Client: The target is a bacterial DUF433 domain-containing protein, with this sequence: MTSALQKAEVLLQEMSIGEKAQLAKWLTDDLSYRLPGVEKTTGVCGGSACIVRTRIPVWLLVEALHSGASEAQLLLSYPSLRAEDLTNAWAYYRANKVEIDGEIVENESIEV

The starting design is a 93-residue minibinder: MSKDIKKEMEKKAEDYVKSIKPGLEKKLVDIVQEVLDNEKNKAAFNKLITLIKKVAKDKEAAIRVASHLLSMDDEDFKEGLKILKEFIEKKMQ

The two are predicted to dock like this:
């Protein structure tokens, strides 16, 4: 356990419920900015959240999963992906559900 | 773009365009061009992916084309889209 974590344990024992709630929010926001393996880059996927190294949007993978595709099927369909990339996509989705669900709905409504 | 990536794109595009439902070629060309005109257009990019899948009878050919395009870097992606557009336009004759 690092010195910083030892100090944090002491502080947590002294903090109110409201202060703990605010700290949890700060940590969630900080970690969401640094979620591994997914990025939003202007000019890549039009700015949608995508698997790093690729232009594969998280919404596309989530849509496929909701439609019944297995992880094995996704890895076969998208050979540039690794199993770790799917774990990262699901973690991003859990943290950003409104964003990703909104993109899925928009794309399902596109008329041929 | 490497010769191997280009050859695979052409092979995938050739197989894919055979399965495009009649009458939908222009709609797909138009969205490809819209993405080429502005790669920052999120709605156009997402519409492109969706239309690649929806206009084809052969869903596996559509996935192969999309997967190959979506694995490319910025410069290869632009070239890949141009190749796809050319094959669709040849089908339109």
């Amino acid at each position: 356990m690092t010195s910083a974590l030892q100090k944090a344990e002491v502080l947590l024992q002294e903090m109110s419920i409201g202060e703990k709630a605010q700290l949890a929010k700060w940590l969630t926001d900080d970690l969401s900015y640094r979620l591994p393996g997914v990025e939003k880059t202007t000019g890549v996927c039009g700015g949608s959240a995508c698997i790093v190294r690729t232009r594969i949007p998280v919404w596309l993978l989530v849509e496929a999963l909701h439609s019944g595709a297995s992880e094995a099927q996704l890895l076969l369909s998208y050979p540039s992906l690794r199993a770790e990339d799917l774990t990262n996509a699901w973690a991003y989705y859990r943290a950003n559900k409104v964003e990703i669900d909104g993109e899925i709905v928009e794309n399902e409504s596109i008329e041929v | 773009m490497s010769k191997d990536i280009k050859k695979e794109m052409e092979k995938k595009a050739e197989d894919y365009v055979k399965s495009i439902k009649p009458g939908l070629e222009k709609k797909l060309v138009d969205i490809v061009q819209e993405v080429l005109d502005n790669e920052k257009n999120k709605a156009a990019f997402n519409k492109l992916i969706t239309l690649i899948k929806k206009v084809a009878k052969d869903k596996e050919a559509a996935i192969r084309v999309a997967s190959h395009l979506l694995s490319m870097d910025d410069e290869d992606f632009k070239e890949g889209l141009k190749i796809l557009k050319e094959f669709i336009e040849k089908k339109m004759q």

How does it sit on the target?

Consultant: All the structures and binding effects I describe are computed predictions, and none is a laboratory measurement. The binder's helix 3 supplies much of the interface. Its F45 rests on target C45, N46 hydrogen bonds to target W59, and I49 lies against target P57, W59 and L60. On either side, its K42 and K53 form salt bridges with target E103 and E63. Binder K47, T50, L51 and K54, along with L24 and K27 from helix 2, gather around the target's tail at I110 and V112.

In helix 4, binder S67 meets target S77 and Y78. Nearby, target R55 makes a backbone hydrogen bond with binder L70, forms a salt bridge with binder D74 and lies against binder F77.

Client: Call the best design at any point the parent sequence. What does S67W+L70K+D73W do to it?

Consultant: That design ranks far worse. It has no reliable placement on the target, so I can reason only from the old contacts. Binder S67 is a small residue bonded to the backbone of target S77, and tryptophan may not fit there. L70K puts a positive charge where leucine lies against target I56 and the positive R55. Binder D73 only grazes R55, but its mutation cannot be excluded as a cause.

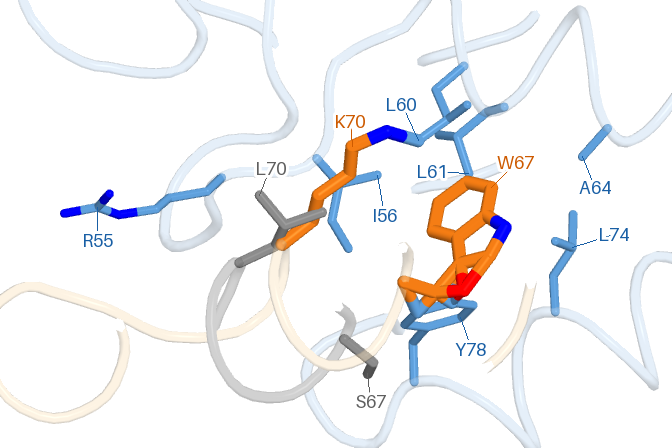
S67W and L70K near target R55, I56 and Y78, with old side chains gray, new ones orange and target residues blue. Throughout, dashed lines are the polar contacts of just the one model drawn; the text goes by what most predictions agree on, which may be fewer bonds.

Client: What about K47D+L69Q+F77D?

Consultant: Predicted binding is much weaker, and the model settles on no clear arrangement. In the parent, K47 touches target I110, F77 leans on target R55, and L69 hardly reaches R55. Aspartate could in principle pair with arginine, but it lacks the broad face of phenylalanine and the long hydrocarbon stem of lysine. Lost packing is a plausible cause.

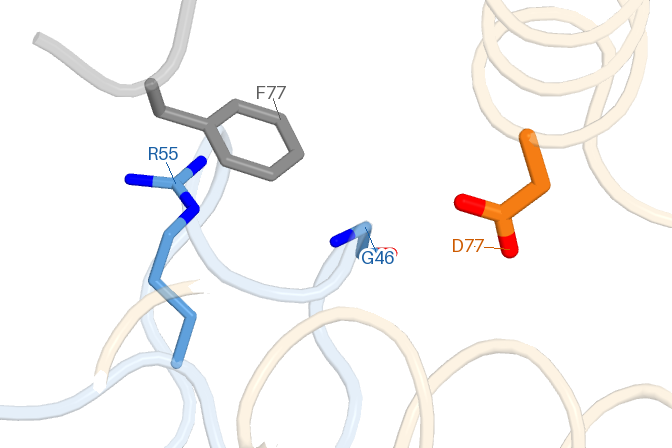
F77D overlaid on the parent's pose, beside target G46 and R55.

Client: And E39S+L51D+D74S?

Consultant: The calculation strongly disfavors it and offers no dependable pose. L51D places a charge where leucine meets the hydrophobic target I110, which is probably costly. D74S also gives up the salt bridge to target R55, while binder E39 has only glancing contacts to lose. Their separate effects are unresolved.

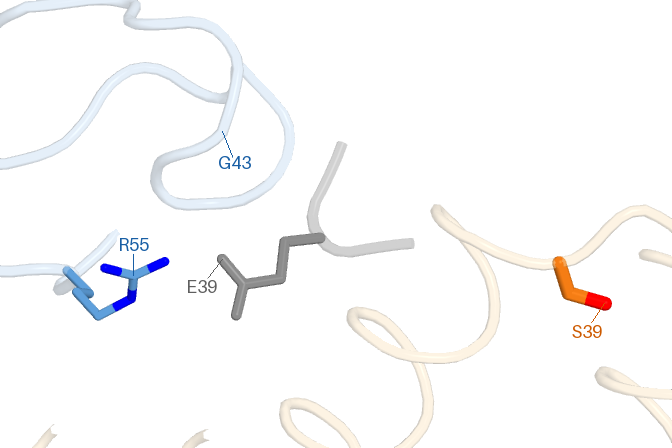
E39S superimposed on the parent's pose, with target G43 and R55.

Client: How does N41H+S67W+D74Y fare?

Consultant: It ranks far lower, with a position too uncertain to read contacts from. Binder N41 only brushes target G46, but D74Y removes the charge paired with target R55, and S67W again puts a large ring where serine fits against target Y78. Crowding there is a reasonable suspicion.

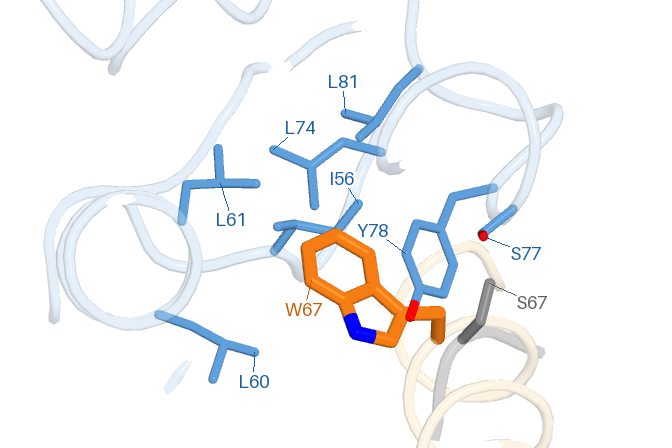
S67W among target I56, L60, S77 and Y78.

Client: What happens with F45W+S67F+D73Y?

Consultant: Predicted binding is far weaker, and no convincing complex emerges. Every mutation adds bulk: at binder 45 against target C45, at 67 against target Y78, and at 73 near target R55. Phenylalanine also lacks the hydroxyl of S67. The result fits a need for a small residue at 67, although that position has not changed alone.

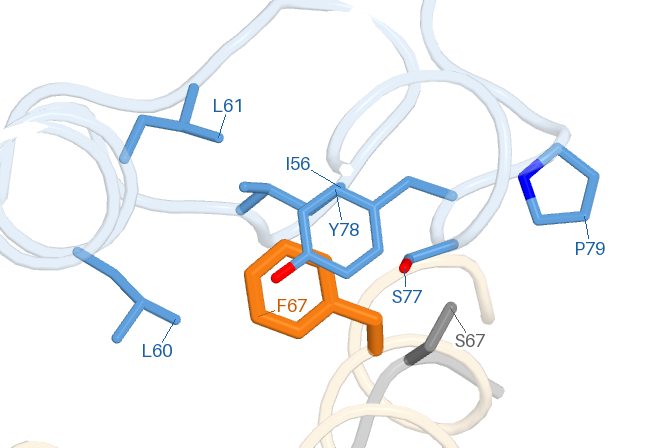
S67F beside target S77, Y78 and P79.

Client: What about K27W+T50L+M72A?

Consultant: This design ranks much worse and cannot be placed with confidence. In the parent, K27 hydrogen bonds to the backbone of target V112, and T50 bonds to target N107 while touching I110. Leucine is larger than threonine and has no hydroxyl, so it may suit that partly polar spot poorly. The bulky W27 could also matter, as could shortening M72, despite its marginal contact with target R55.

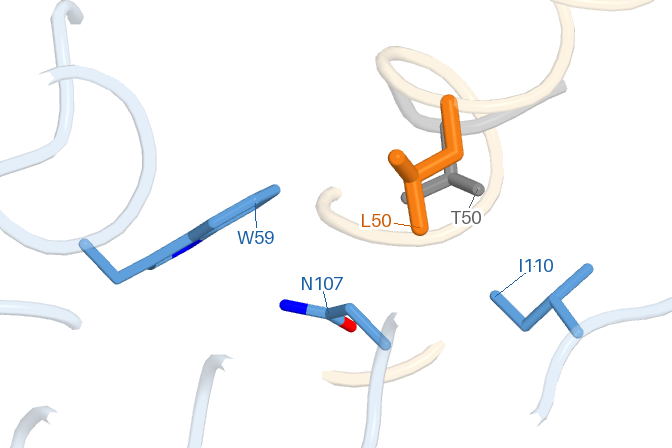
T50L with target W59, N107 and I110.

Client: How does K42R+I49V+L69A compare?

Consultant: It ranks lower. Binder R42 keeps the salt bridge to target E103 and adds hydrogen bonds to the backbone of target G46 and G47, but it also approaches the target's positive K40. The shorter V49 retains target W59 and L60 and loses P57. A69, like the leucine before it, scarcely meets target R55. Repulsion and thinner packing may outweigh the added bonds.

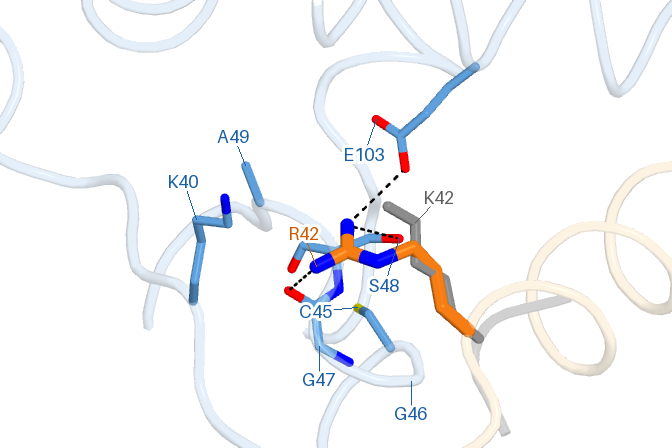
K42R near target K40, G46, G47 and E103.

Client: And L51V+L70Q+D73S?

Consultant: The calculation disfavors it. Binder V51 touches target V112 in place of I110. Q70 keeps leucine's contacts and adds a hydrogen bond to the backbone of target R55, while S73 stays peripheral. Elsewhere, binder F45 gains contact with R55, but I49 loses target P57 and W59. Again, an extra polar bond seems not to repay lost hydrophobic packing.

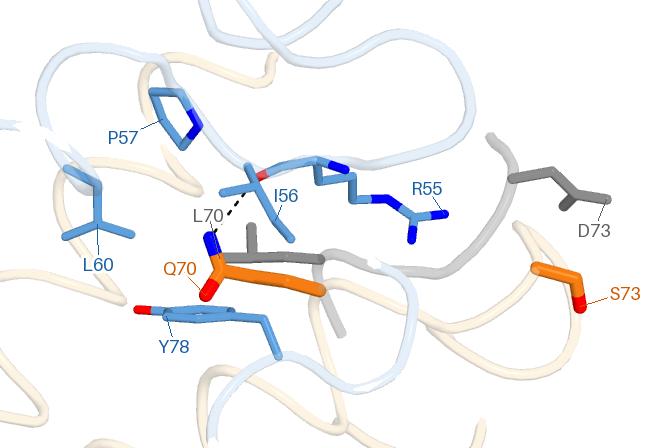
L70Q and D73S beside target R55 and I56.

Client: What does F45Y+T50S+D74S give?

Consultant: It ranks about level, so the starting design remains the parent sequence. Binder Y45 still rests on target C45 and now hydrogen bonds to the backbone of target R55. S50 loses target I110 but touches N107 and bonds to its backbone, and binder K54 gains a bond there too. S74 replaces the R55 salt bridge with a hydrogen bond. Gains and losses may cancel, but that salt bridge appears dispensable in this setting.

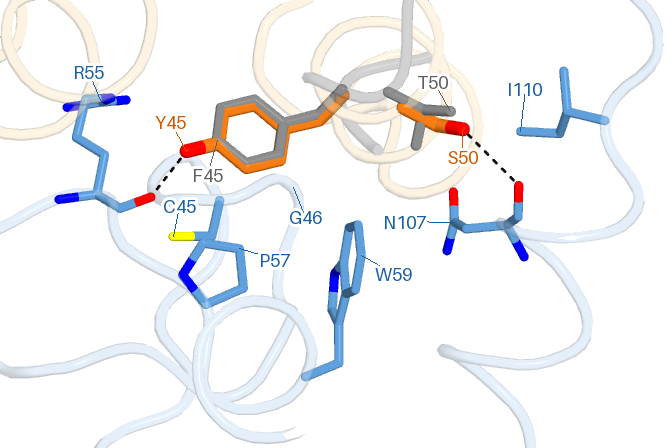
F45Y and T50S with target C45, R55, N107 and I110.

Client: What about F45Y+I49V+L70T?

Consultant: Predicted binding is weaker. Binder Y45 again bonds to the backbone of target R55, and it touches both C45 and P57. V49 again loses P57. T70 has the same partners as leucine, target R55 and I56, but offers them less hydrophobic surface. I suspect the smaller side chains at 49 and 70.

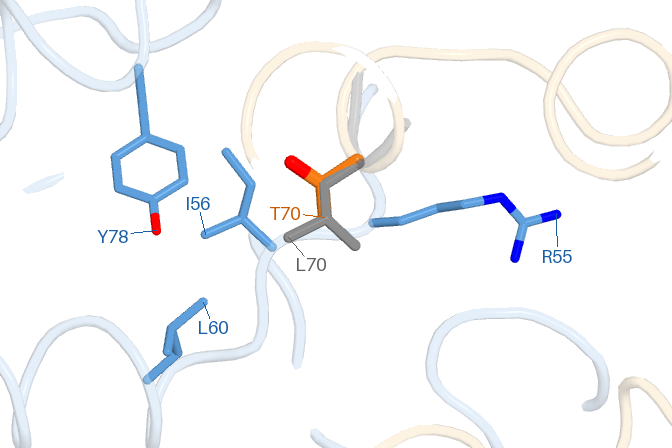
L70T near target R55, I56, L60 and Y78.

Client: And K27M+F45Y+V65L?

Consultant: It ranks better and becomes the parent sequence. Tyrosine at binder 45 keeps a ring against target C45 while supplying a hydroxyl for the backbone of target R55. M27 gives up lysine's hydrogen bond but stays against target V112. Position 65 has no lasting target contact before or after, so any effect is presumably indirect. Binder T50 also gains packing with target N107, and K53 with target L60. Since F45Y also appears in level and lower-ranking designs, the credit belongs to the combination.

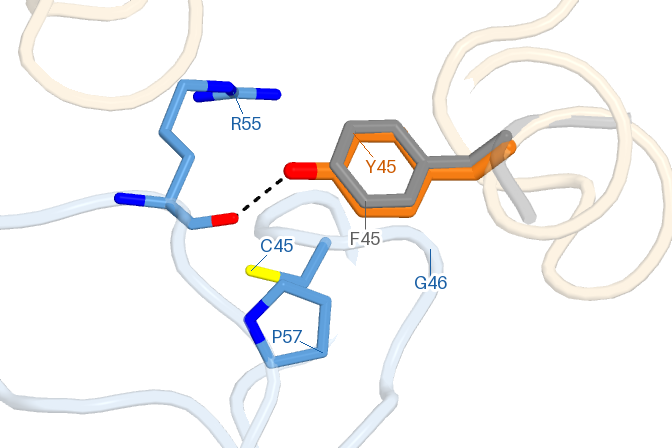
F45Y beside target C45, G46, R55 and P57.

Client: From that parent, what does Y45V+N46L+K54W do?

Consultant: The design is heavily disfavored, leaving no trustworthy pose. Each mutation removes a side chain that hydrogen bonds in the parent: Y45 to the backbone of target R55, N46 to target S48 and W59, and K54 to the backbone of target E108 and I110. Valine and leucine side chains cannot make such bonds, and tryptophan is a poor substitute for lysine's flexible amine, which may explain the drop.

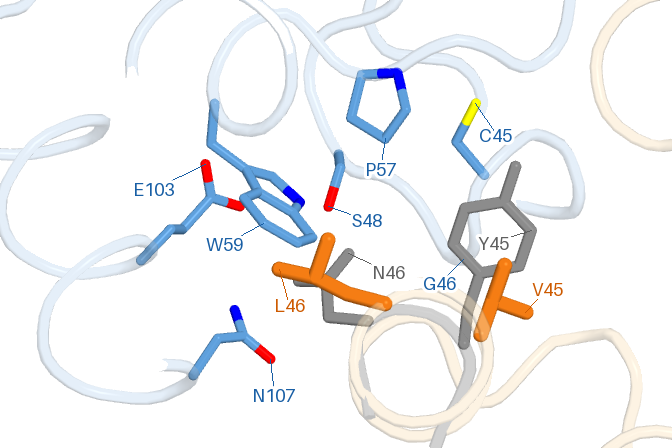
N46L and Y45V overlaid on the parent's pose, with target C45, S48 and W59.

Client: How about M27L+Y45F+S71L?

Consultant: It ranks far lower. Binder L27 no longer holds target V112. F45 touches target C45 and R55 but loses the bond to R55's backbone. L71 trades serine's hydrogen bond to target S80 for packing against T54 and S80. The backbones of binder M72 and D73 gain bonds to R55, apparently without compensating. This is consistent with a useful tyrosine hydroxyl, though the other losses may matter as much.

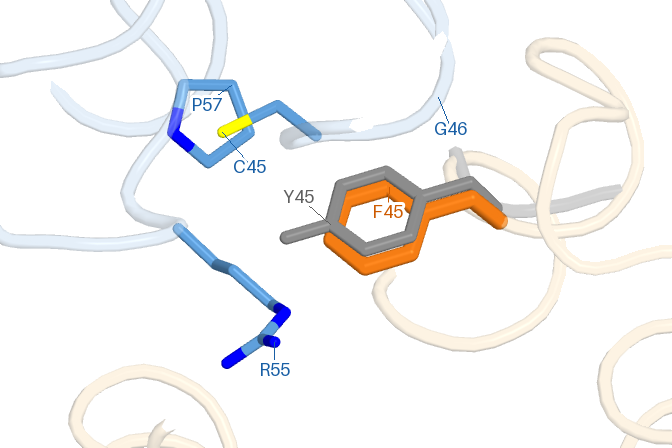
Y45F with target C45, R55 and P57.

Client: What is the result for L51F+L70A+D74P?

Consultant: Predicted binding is much weaker, and the binder's placement is unresolved. Alanine removes most of the side chain that L70 lays against target R55 and I56. Proline ends the salt bridge from binder 74 to R55 and constrains the backbone of helix 5. Phenylalanine may also fit target I110 less well than L51 does.

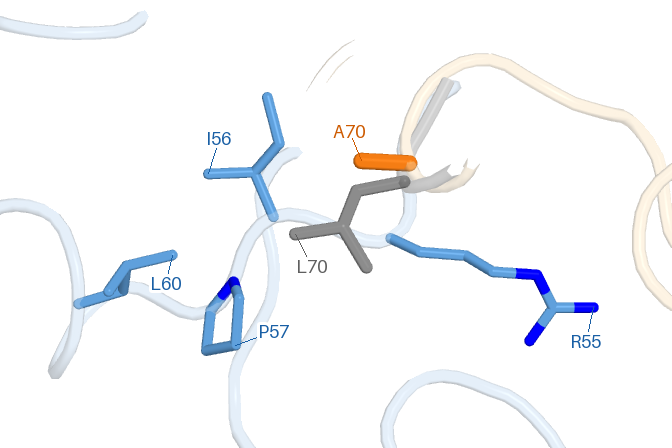
L70A near target R55, I56, P57 and L60.

Client: And L24K+K40S+A66L?

Consultant: The calculation favors it, and it takes over as the parent sequence. Binder 24 switches from packing against target V112 to hydrogen bonding with its backbone. V112 ends the target chain, so its exposed oxygens are a plausible match for lysine. Binder 40 exchanges contact with target T42 for a serine hydrogen bond to the backbone of G43. Neither alanine nor leucine at binder 66 keeps a target contact, so the contacts do not explain any part it plays.

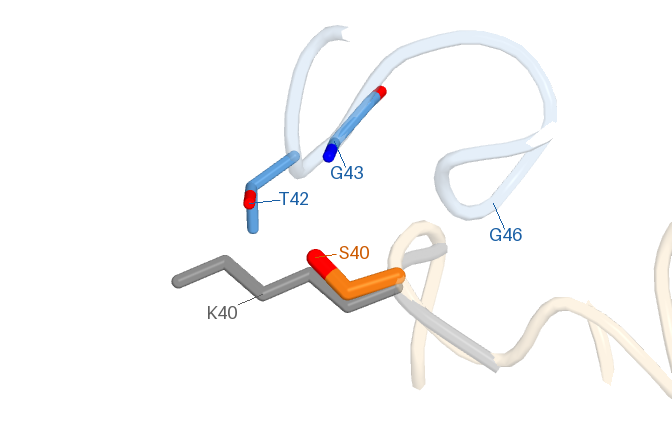
K40S beside target T42, G43 and G46.

Client: What does K24I+N46H+L70E do?

Consultant: It ranks much worse, with no credible bound arrangement. Isoleucine cannot reproduce lysine's bond to target V112, and histidine may not match the geometry of N46 between target S48 and W59. Glutamate at binder 70 might seem suited to target R55, but designs with either charge there rank far lower. That suggests the site prefers nonpolar contact with target I56 and the arginine's stem.

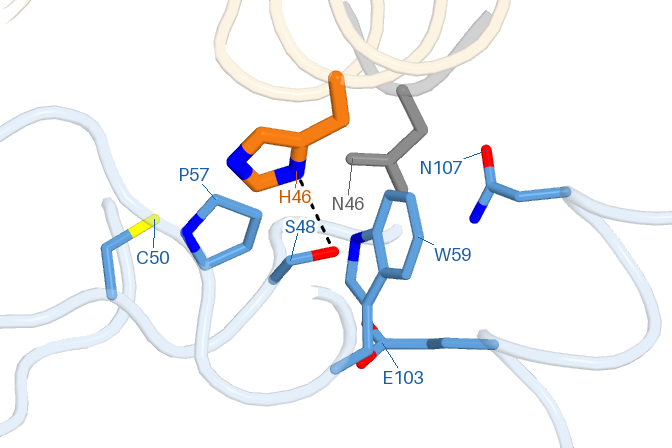
N46H among target S48, W59, E103 and N107.

Client: How does E39L+D74T+K82R fare?

Consultant: Predicted binding is stronger, so these mutations are carried forward. Binder L39 settles against target G43, which glutamate only skims. T74 hydrogen bonds to target R55 in place of the salt bridge, and position 82 has no persistent target contact either way. Binder Y45 gains packing with target P57, while N46 and S71 lose their bonds to target S48 and S80. Closer packing may account for the gain, but no mutation is isolated.

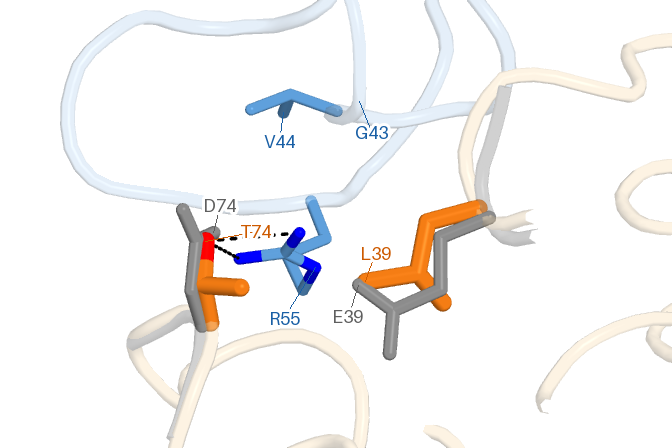
E39L and D74T with target G43, V44 and R55.

Client: Which design is best overall?

Consultant: That one, which ranks far better than the start and has a confidently predicted interface. It carries L24K+K27M+E39L+K40S+F45Y+V65L+A66L+D74T+K82R, giving this sequence: MSKDIKKEMEKKAEDYVKSIKPGKEKMLVDIVQEVLDNLSNKAAYNKLITLIKKVAKDKEAAIRLLSHLLSMDTEDFKEGLRILKEFIEKKMQ

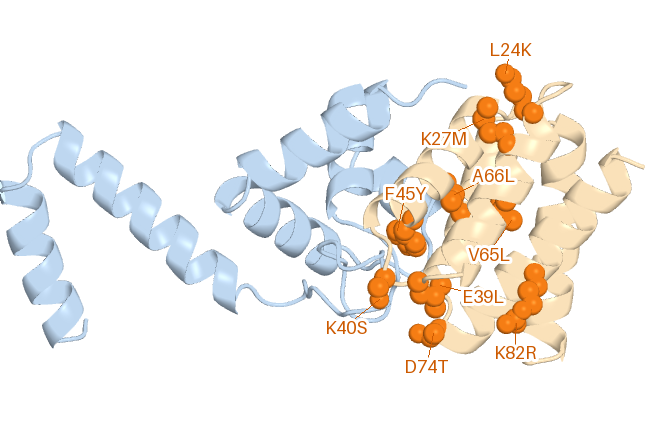
The whole final complex, with the target pale blue, the binder pale orange and side chains that differ from the start as orange spheres.

Client: So what does this target want from a binder?

Consultant: Because the mutations come in groups, each preference is an inference. The predictions favor hydrophobic side chains of the original size at the center and tail: binder I49 on target P57, W59 and L60, L70 on target R55 and I56, F77 on R55, and L51 on target I110.

Around these, they favor hydrogen bonds to the target's loop backbone, from binder Y45 to R55, S40 to G43, S67 to S77, and K24 and K54 to the tail. The best design also keeps N46 against target W59 and places M27 and L39 against target V112 and G43. At binder 74, a small neutral hydrogen-bonding residue appears sufficient for R55.

The predictions disfavor designs with aromatic bulk at binder 67, a shorter or polar residue at 70, valine at 49, aspartate at 51 or 77, or replacements for N46 and K54. Overall, they favor adding hydrogen bonds where the central hydrophobic packing stays intact.